Q: The target is a phage tail assembly chaperone-like domain-containing protein from Burkholderia: MGQKYAEIDETRRIVAFYDDAFHSNSAIPPGAIKISDREHRALLEGQSQGKCMALCEDGRPTFIEHRARSEEEITVEVLRKRTRLLEQTDGIVARHRDQVDEGIETTLSDSKFRALLAYRRELRDLTKQHGFPNVQWPESPL

The starting binder is a nanobody: QVQLQESGGGLVQPGGSLRLSCAASGTFDLTLLRGWYRQAPGKERELVASIFPDDRTKYAESVEGRFTISRDNVKNTLYLQMNSLKPEDTAMYYCRDLLTNSWGQGTQVTVSS

Predicted complex (target, then binder):
Amino acid sequence: MGQKYAEIDETRRIVAFYDDAFHSNSAIPPGAIKISDREHRALLEGQSQGKCMALCEDGRPTFIEHRARSEEEITVEVLRKRTRLLEQTDGIVARHRDQVDEGIETTLSDSKFRALLAYRRELRDLTKQHGFPNVQWPESPL
Amino acid sequence: QVQLQESGGGLVQPGGSLRLSCAASGTFDLTLLRGWYRQAPGKERELVASIFPDDRTKYAESVEGRFTISRDNVKNTLYLQMNSLKPEDTAMYYCRDLLTNSWGQGTQVTVSS
């Protein structure tokens, strides 16, 4: 049975769990705190009931009322998702360009590749939407 | 990787002004979310000012009207103009790139008679 850890964000909210039986020490964030198996089960049960998890002043996990995310938090979440979506397509773009340069049949049609580039441009331009950080996400053509 | 270096701190009398700078280097998007934080002795680090990718700004109540966050995209530099300084503004000031969670090493601001 491995040691359980809880990852804490800057507002002392618990955002993820890890277990060193399944995660290497380098995969466990340096700011994660050790929690007992009993604490972990209680937190999972409370989470299934819609409760928000946080640390008390004494450093032990507890439940708090949901609070609205700050605009900074929403912005970080949007920018991180944007980064993830761009990274997920970087290799597809590189593959297409390699295939064109080598003169072999491309996996994507020209029209699908152009749609992918447009999708990536819309991702880069999310910060220009009038409702930013409350954005409308472009749909992937893949 | 983003590297951040603060400068411009110092000793100043109450009512005085300072301008902090935070130079950024490395590969990054100039439209990232950035902020200034401060930590006084014995206190938790607190957010002082944020500048958003769309250039909107936000301030802590304790500094609103006295501090102005801005940036210079040509110099890749974040600024904090601090006017009407008070002894309670004494702290180590840090710049942060919130997306990458990168911090500078800090610059000390001391406001005393």
């Amino acid at each position: 049975m491995g040691q359980k850890y809880a990852e804490i964000d800057e507002t002392r909210r618990i955002v993820a769990f890890y277990d060193d039986a399944f995660h290497s020490n380098s995969a466990i964030p340096p700011g994660a705190i050790k929690i007992s198996d009993r604490e972990h089960r209680a937190l999972l049960e409370g989470q299934s009931q819609g409760k928000c998890m946080a640390l008390c002043e004494d450093g032990r996990p507890t439940f708090i009322e949901h609070r609205a995310r700050s605009e900074e938090e929403i912005t970080v979440e949007v920018l991180r998702k944007r980064t993830r979506l761009l990274e997920q397509t970087d290799g597809i773009v590189a593959r297409h360009r390699d295939q064109v340069d080598e003169g072999i049949e491309t996996t994507l049609s020209d029209s699908k590749f152009r749609a992918l580039l447009a999708y990536r441009r819309e991702l880069r331009d999310l910060t220009k939407q009038h409702g930013f950080p409350n954005v409308q996400w472009p749909e992937s053509p893949l | 990787q983003v590297q951040l270096q603060e400068s411009g701190g110092g000793l100043v009398q109450p009512g005085g002004s300072l301008r902090l700078s935070c130079a950024a280097s490395g590969t990054f998007d100039l439209t990232l979310l950035r902020g200034w934080y401060r930590q006084a002795p014995g206190k938790e680090r607190e957010l002082v000012a944020s500048i958003f990718p769309d250039d909107r700004t936000k301030y802590a109540e304790s500094v609103e009207g006295r501090f102005t966050i801005s940036r210079d995209n040509v110099k890749n530099t974040l600024y904090l103009q601090m006017n009407s300084l008070k002894p309670e503004d004494t702290a180590m000031y840090y710049c942060r790139d919130l997306l990458t969670n990168s911090w500078g090493q800090g610059t000390q601001v001391t406001v005393s008679s």

Where do they meet?

A: Mainly along a target helix bearing E71, E72, T75, V76, L79, R80 and R82, with helical T127 and K128 and loop residue F132 nearby. Numbering is sequential along each chain, with no antibody scheme. All structures and binding effects here are computed predictions, not measurements. Each trial modifies the baseline, the best design so far.

Q: What comes of swapping the binder's P to T at position 53 and L to F at 99?

A: The design ranks far worse, with no reliable pose. In the baseline, CDR2's P53 rests against target T75, T127 and F132, while CDR3's L99 touches L79 and R80 and hydrogen-bonds to R80 through the backbone. Either swap could disturb that fit.

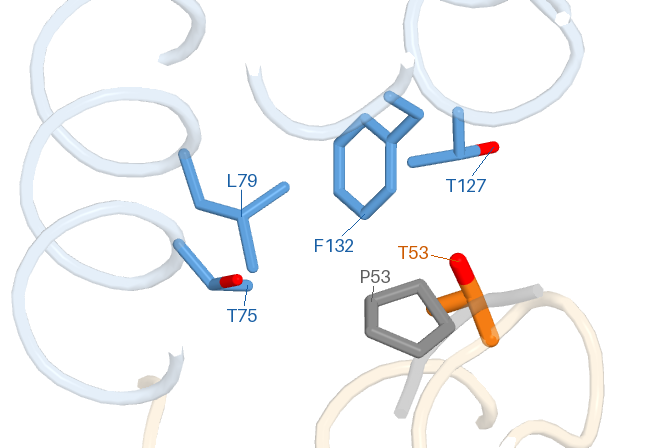
P to T at 53 on the baseline pose, near T75, L79, T127 and F132, with the old side chain gray, the new orange and target residues blue. These views use one predicted model apiece and draw its polar contacts as dashes; the text goes by what most predictions agree on, which may be fewer bonds.

Q: And P to N at 53 with L to G at 99?

A: It is predicted to bind far worse, and its placement is uncertain. Asparagine lacks proline's loop-stiffening ring, and glycine leaves no side chain to cover target L79; both are plausible costs.

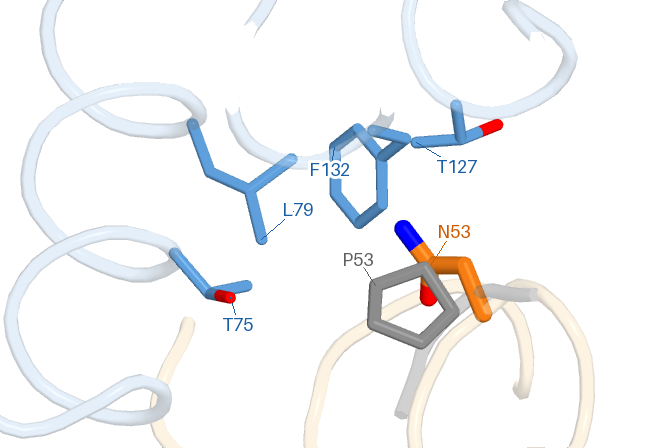
P to N at 53 on the baseline pose, near T75, L79, T127 and F132.

Q: What about S to M at 50 and R to K at 56, in CDR2?

A: It ranks about the same, so neither is kept. Methionine still touches target E72 but loses serine's hydrogen bond, while lysine preserves the salt bridge to E71. Binder T31 gains contact with L79 and a hydrogen bond to R82, perhaps compensating.

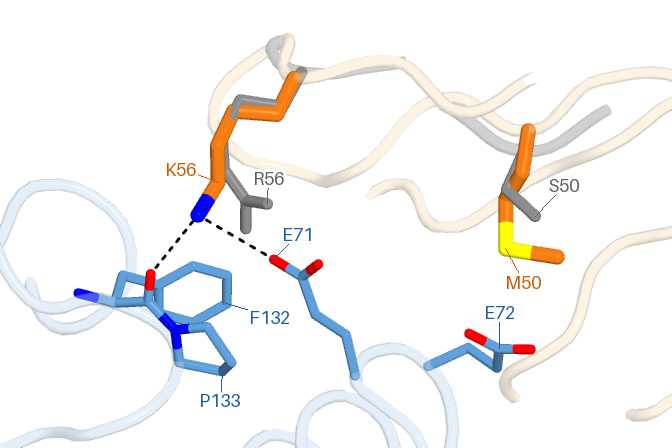
S to M at 50 and R to K at 56, with E71, E72, F132 and P133.

Q: L to G at 30, in CDR1, with L to I at 98, in CDR3?

A: This ranks better and becomes the baseline. Neither residue at 30 holds a steady target contact, and I98 only grazes target E72 and V76, where leucine sat against E72. Binder T31 gains L79 and R82, and L99 trades side-chain contact with R80 for V76. T31 made those gains in the previous trial too, so the contacts offer no clear explanation.

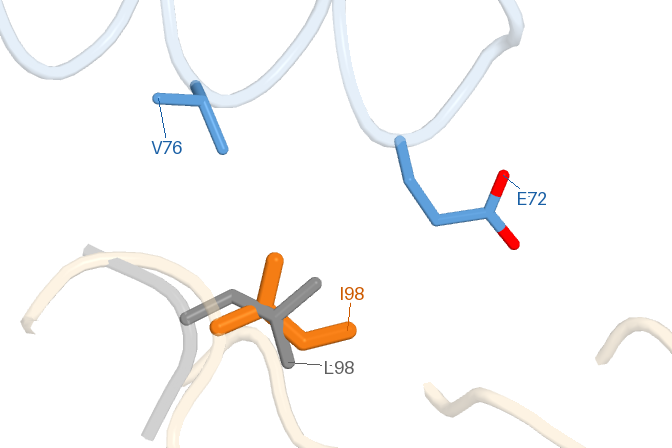
L to I at 98, beside E72 and V76.

Q: P to L at 53 with R to M at 56?

A: The pair is expected to reduce affinity sharply, and no dependable pose emerges. Uncharged methionine cannot form arginine's salt bridge to target E71, and leucine may fit poorly where proline met T127 and F132.

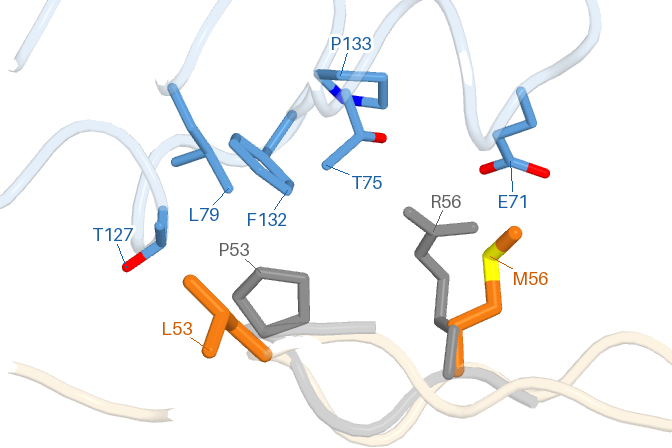
P to L at 53 and R to M at 56 on the baseline pose, near E71, T75, T127 and F132.

Q: How does R to V at 56 fare with L to Y at 99?

A: It ranks far worse and cannot be placed with confidence. Valine also removes the charge facing target E71, while tyrosine may not suit leucine's spot against V76 and L79.

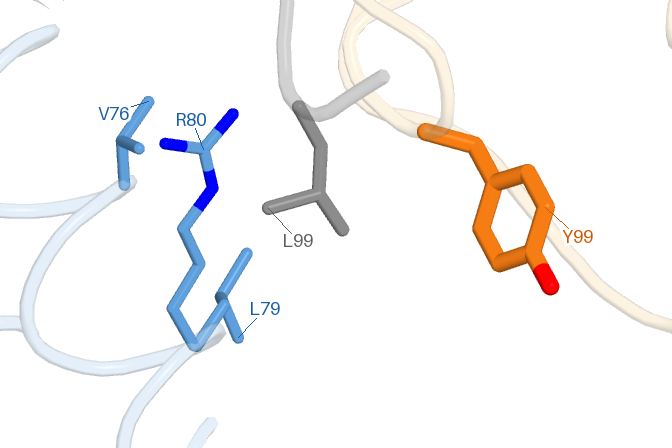
L to Y at 99 on the baseline pose, near V76, L79 and R80.

Q: P to V at 53 and K to Y at 58?

A: Predicted binding is far worse, with the pose unresolved. Proline's ring is gone again, as is the charge behind CDR2 K58's salt bridge to target E72. Either loss might be responsible.

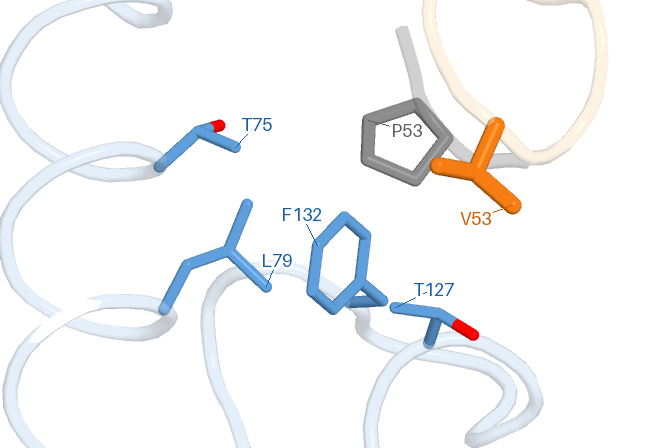
P to V at 53 on the baseline pose, near T75, L79, T127 and F132.

Q: What does I to F at 98 do alone?

A: It is expected to enhance affinity and joins the baseline. Where isoleucine skimmed the surface, phenylalanine lies against target E72, and binder L99 shifts from V76 back to R80. The broad ring probably covers the glutamate's nonpolar stem better.

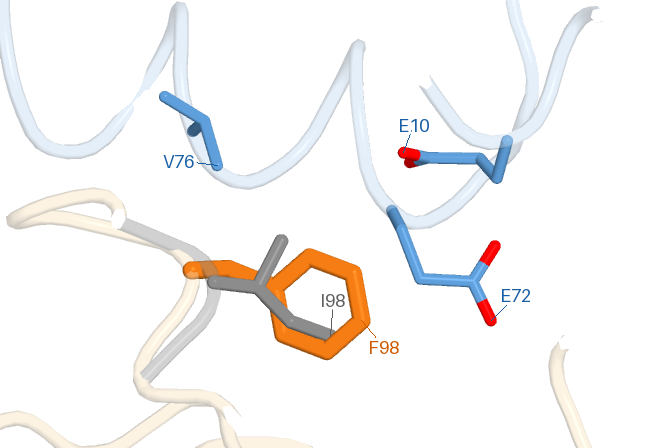
I to F at 98, with the old binder overlaid on the new pose, near E10, E72 and V76.

Q: D to S at 29, in CDR1?

A: Predicted binding is essentially unchanged, and D29 stays. Aspartate only brushes target R82 and T83, and serine makes no lasting contact, suggesting this edge contributes little.

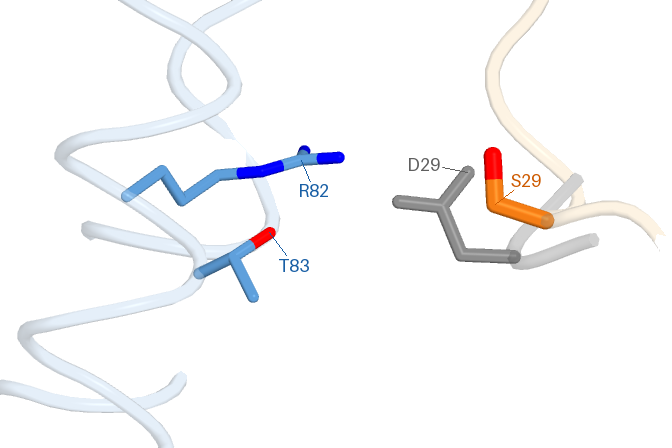
D to S at 29, near R82 and T83.

Q: L to N at 33 with F to Y at 52?

A: That ranks far worse, leaving no trustworthy pose. CDR1's L33 sits on target E72 and T75, and CDR2's F52 spans E71, E72 and T75. Both swaps add polar groups, which may be costly to bury there.

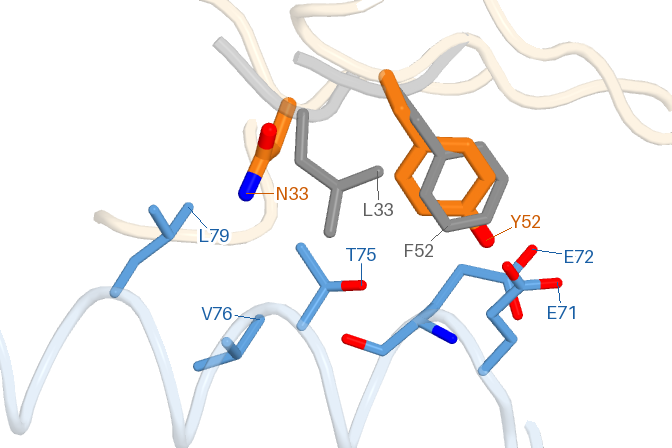
L to N at 33 and F to Y at 52 on the baseline pose, near E71, E72 and T75.

Q: L to I at 33 with R to Y at 56?

A: It is predicted to bind far worse, without a settled pose. Isoleucine stays nonpolar but branches differently against target E72 and T75, and tyrosine cannot replace the salt bridge to E71. Every uncharged replacement at 56 has fared badly, though always alongside another swap.

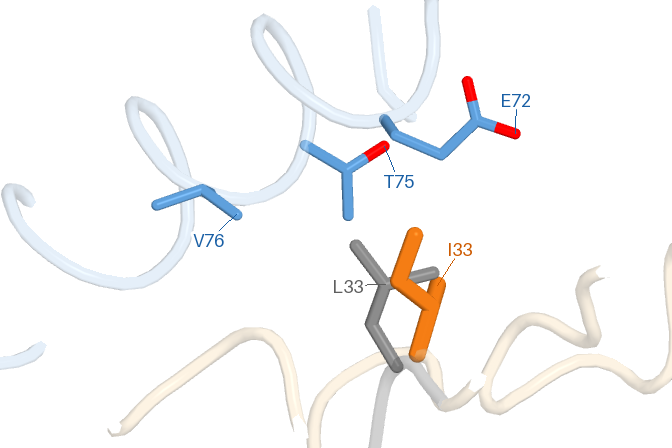
L to I at 33 on the baseline pose, near E72, T75 and V76.

Q: L to F at 33 with D to E at 54, in CDR2?

A: The design ranks better, and both carry forward. F33 keeps target E72 and T75 and adds V76. The longer E54 leaves F132 to contact T127 and K128, hydrogen-bonding to T127. Binder framework residue L47 gains E72, while T31, P53 and L99 lose some packing against R82, T75 and R80, respectively. Extra reach at either swapped position could explain the gain.

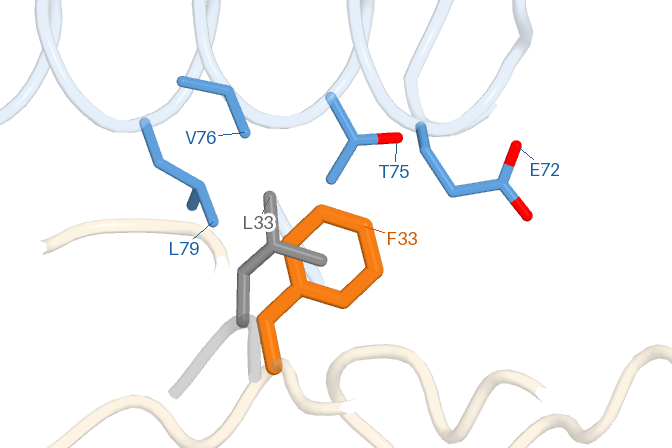
L to F at 33, beside E72, T75, V76 and L79.

Q: F to K at 33 with P to L at 53?

A: A large reduction in affinity is expected, and the pose is unreliable. Lysine brings charge where a ring covered target E72, T75 and V76, so nearby glutamates seem no guarantee that it will help. Proline's fit against T127 and F132 is also given up.

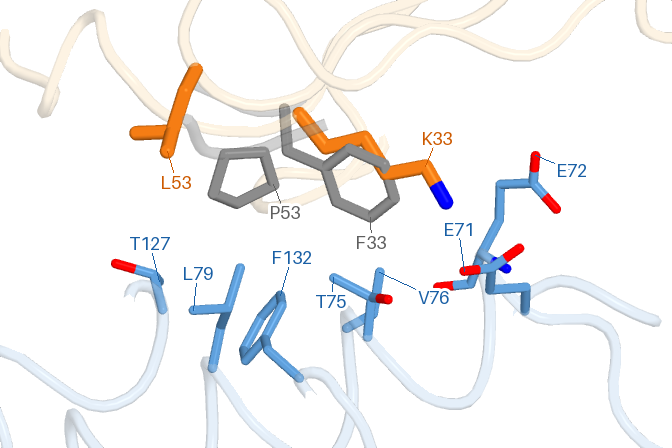
F to K at 33 and P to L at 53 on the baseline pose, near E72, T75, V76, T127 and F132.

Q: F to N at 52 with K to E at 58?

A: It ranks far worse, with no convincing placement. Asparagine offers less surface to the target helix, and glutamate would likely repel E71 and E72, both now salt-bridged to K58 in the baseline.

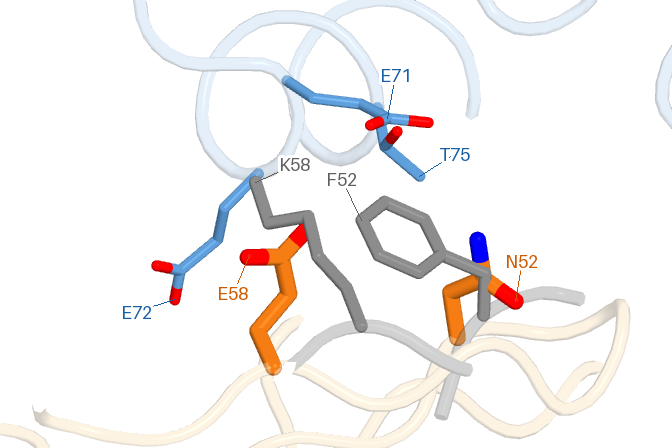
F to N at 52 and K to E at 58, with E71, E72 and T75.

Q: F to N at 33 with F to H at 98?

A: This is predicted to bind worse. N33 hydrogen-bonds to target E72's backbone and touches T75 but loses V76, while H98 still meets E72. Binder P53 regains T75, but L47 leaves E72 and K58 loses its bridge to E71. The new hydrogen bond apparently cannot offset the losses.

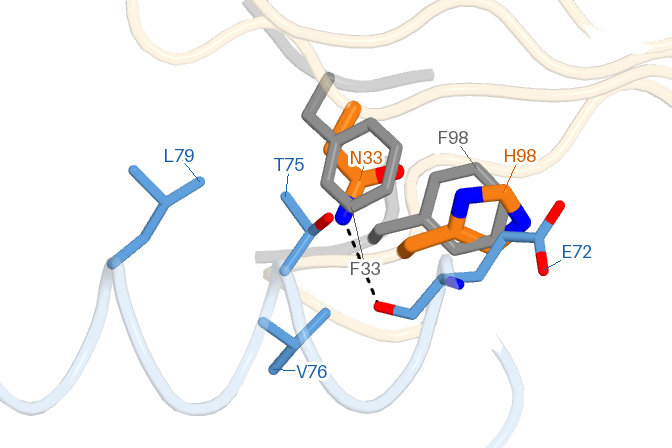
F to N at 33 and F to H at 98, near E72, T75, V76 and L79.

Q: And F to L at both 33 and 98?

A: It ranks worse, so the baseline stands. Both leucines touch target E72, and L33 keeps T75, but V76 is out of reach. Since leucine is also nonpolar, size or shape probably matters at one or both positions.

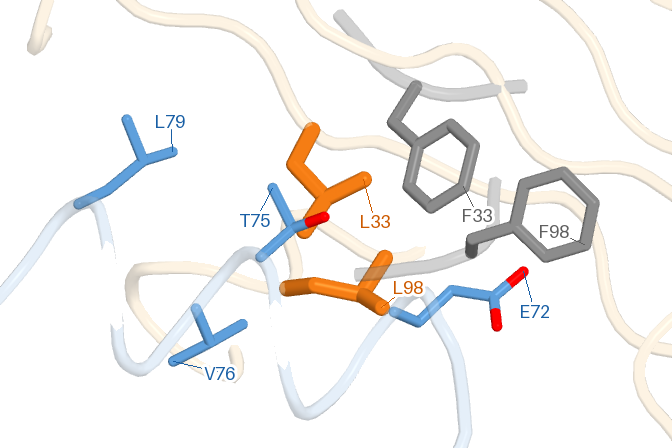
F to L at 33 and 98, near E72, T75, V76 and L79.

Q: Which design is best overall?

A: The one with G30, F33, E54 and F98, which ranks far better than the start and has a confidently predicted interface: QVQLQESGGGLVQPGGSLRLSCAASGTFDGTLFRGWYRQAPGKERELVASIFPEDRTKYAESVEGRFTISRDNVKNTLYLQMNSLKPEDTAMYYCRDFLTNSWGQGTQVTVSS

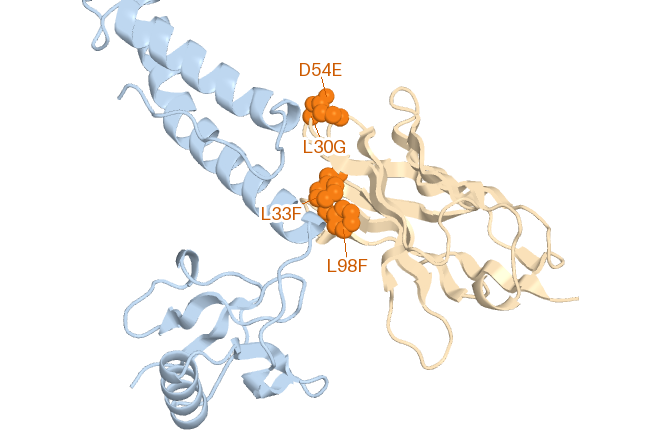
The final complex, target pale blue and binder pale orange, with side chains that differ from the start as orange spheres.

Q: What does this target want from a binder?

A: The predictions favor nonpolar cover over the target helix, with phenylalanines at binder positions 33, 52 and 98 gathered around E72 and leucine at 99 against L79. They also favor positive side chains at 56 (arginine or lysine) and 58 facing E71 and E72, proline at 53 against T127 and F132, and perhaps glutamate at 54 reaching T127. Binder T31 and S50 add hydrogen bonds to R82 and E72, though 50 appears tolerant, as does 29.

They disfavor replacing P53 or L99, removing positive charge at 56 or 58, and putting smaller or more polar residues in place of the phenylalanines. Those warnings come from paired swaps, so each position's share remains uncertain.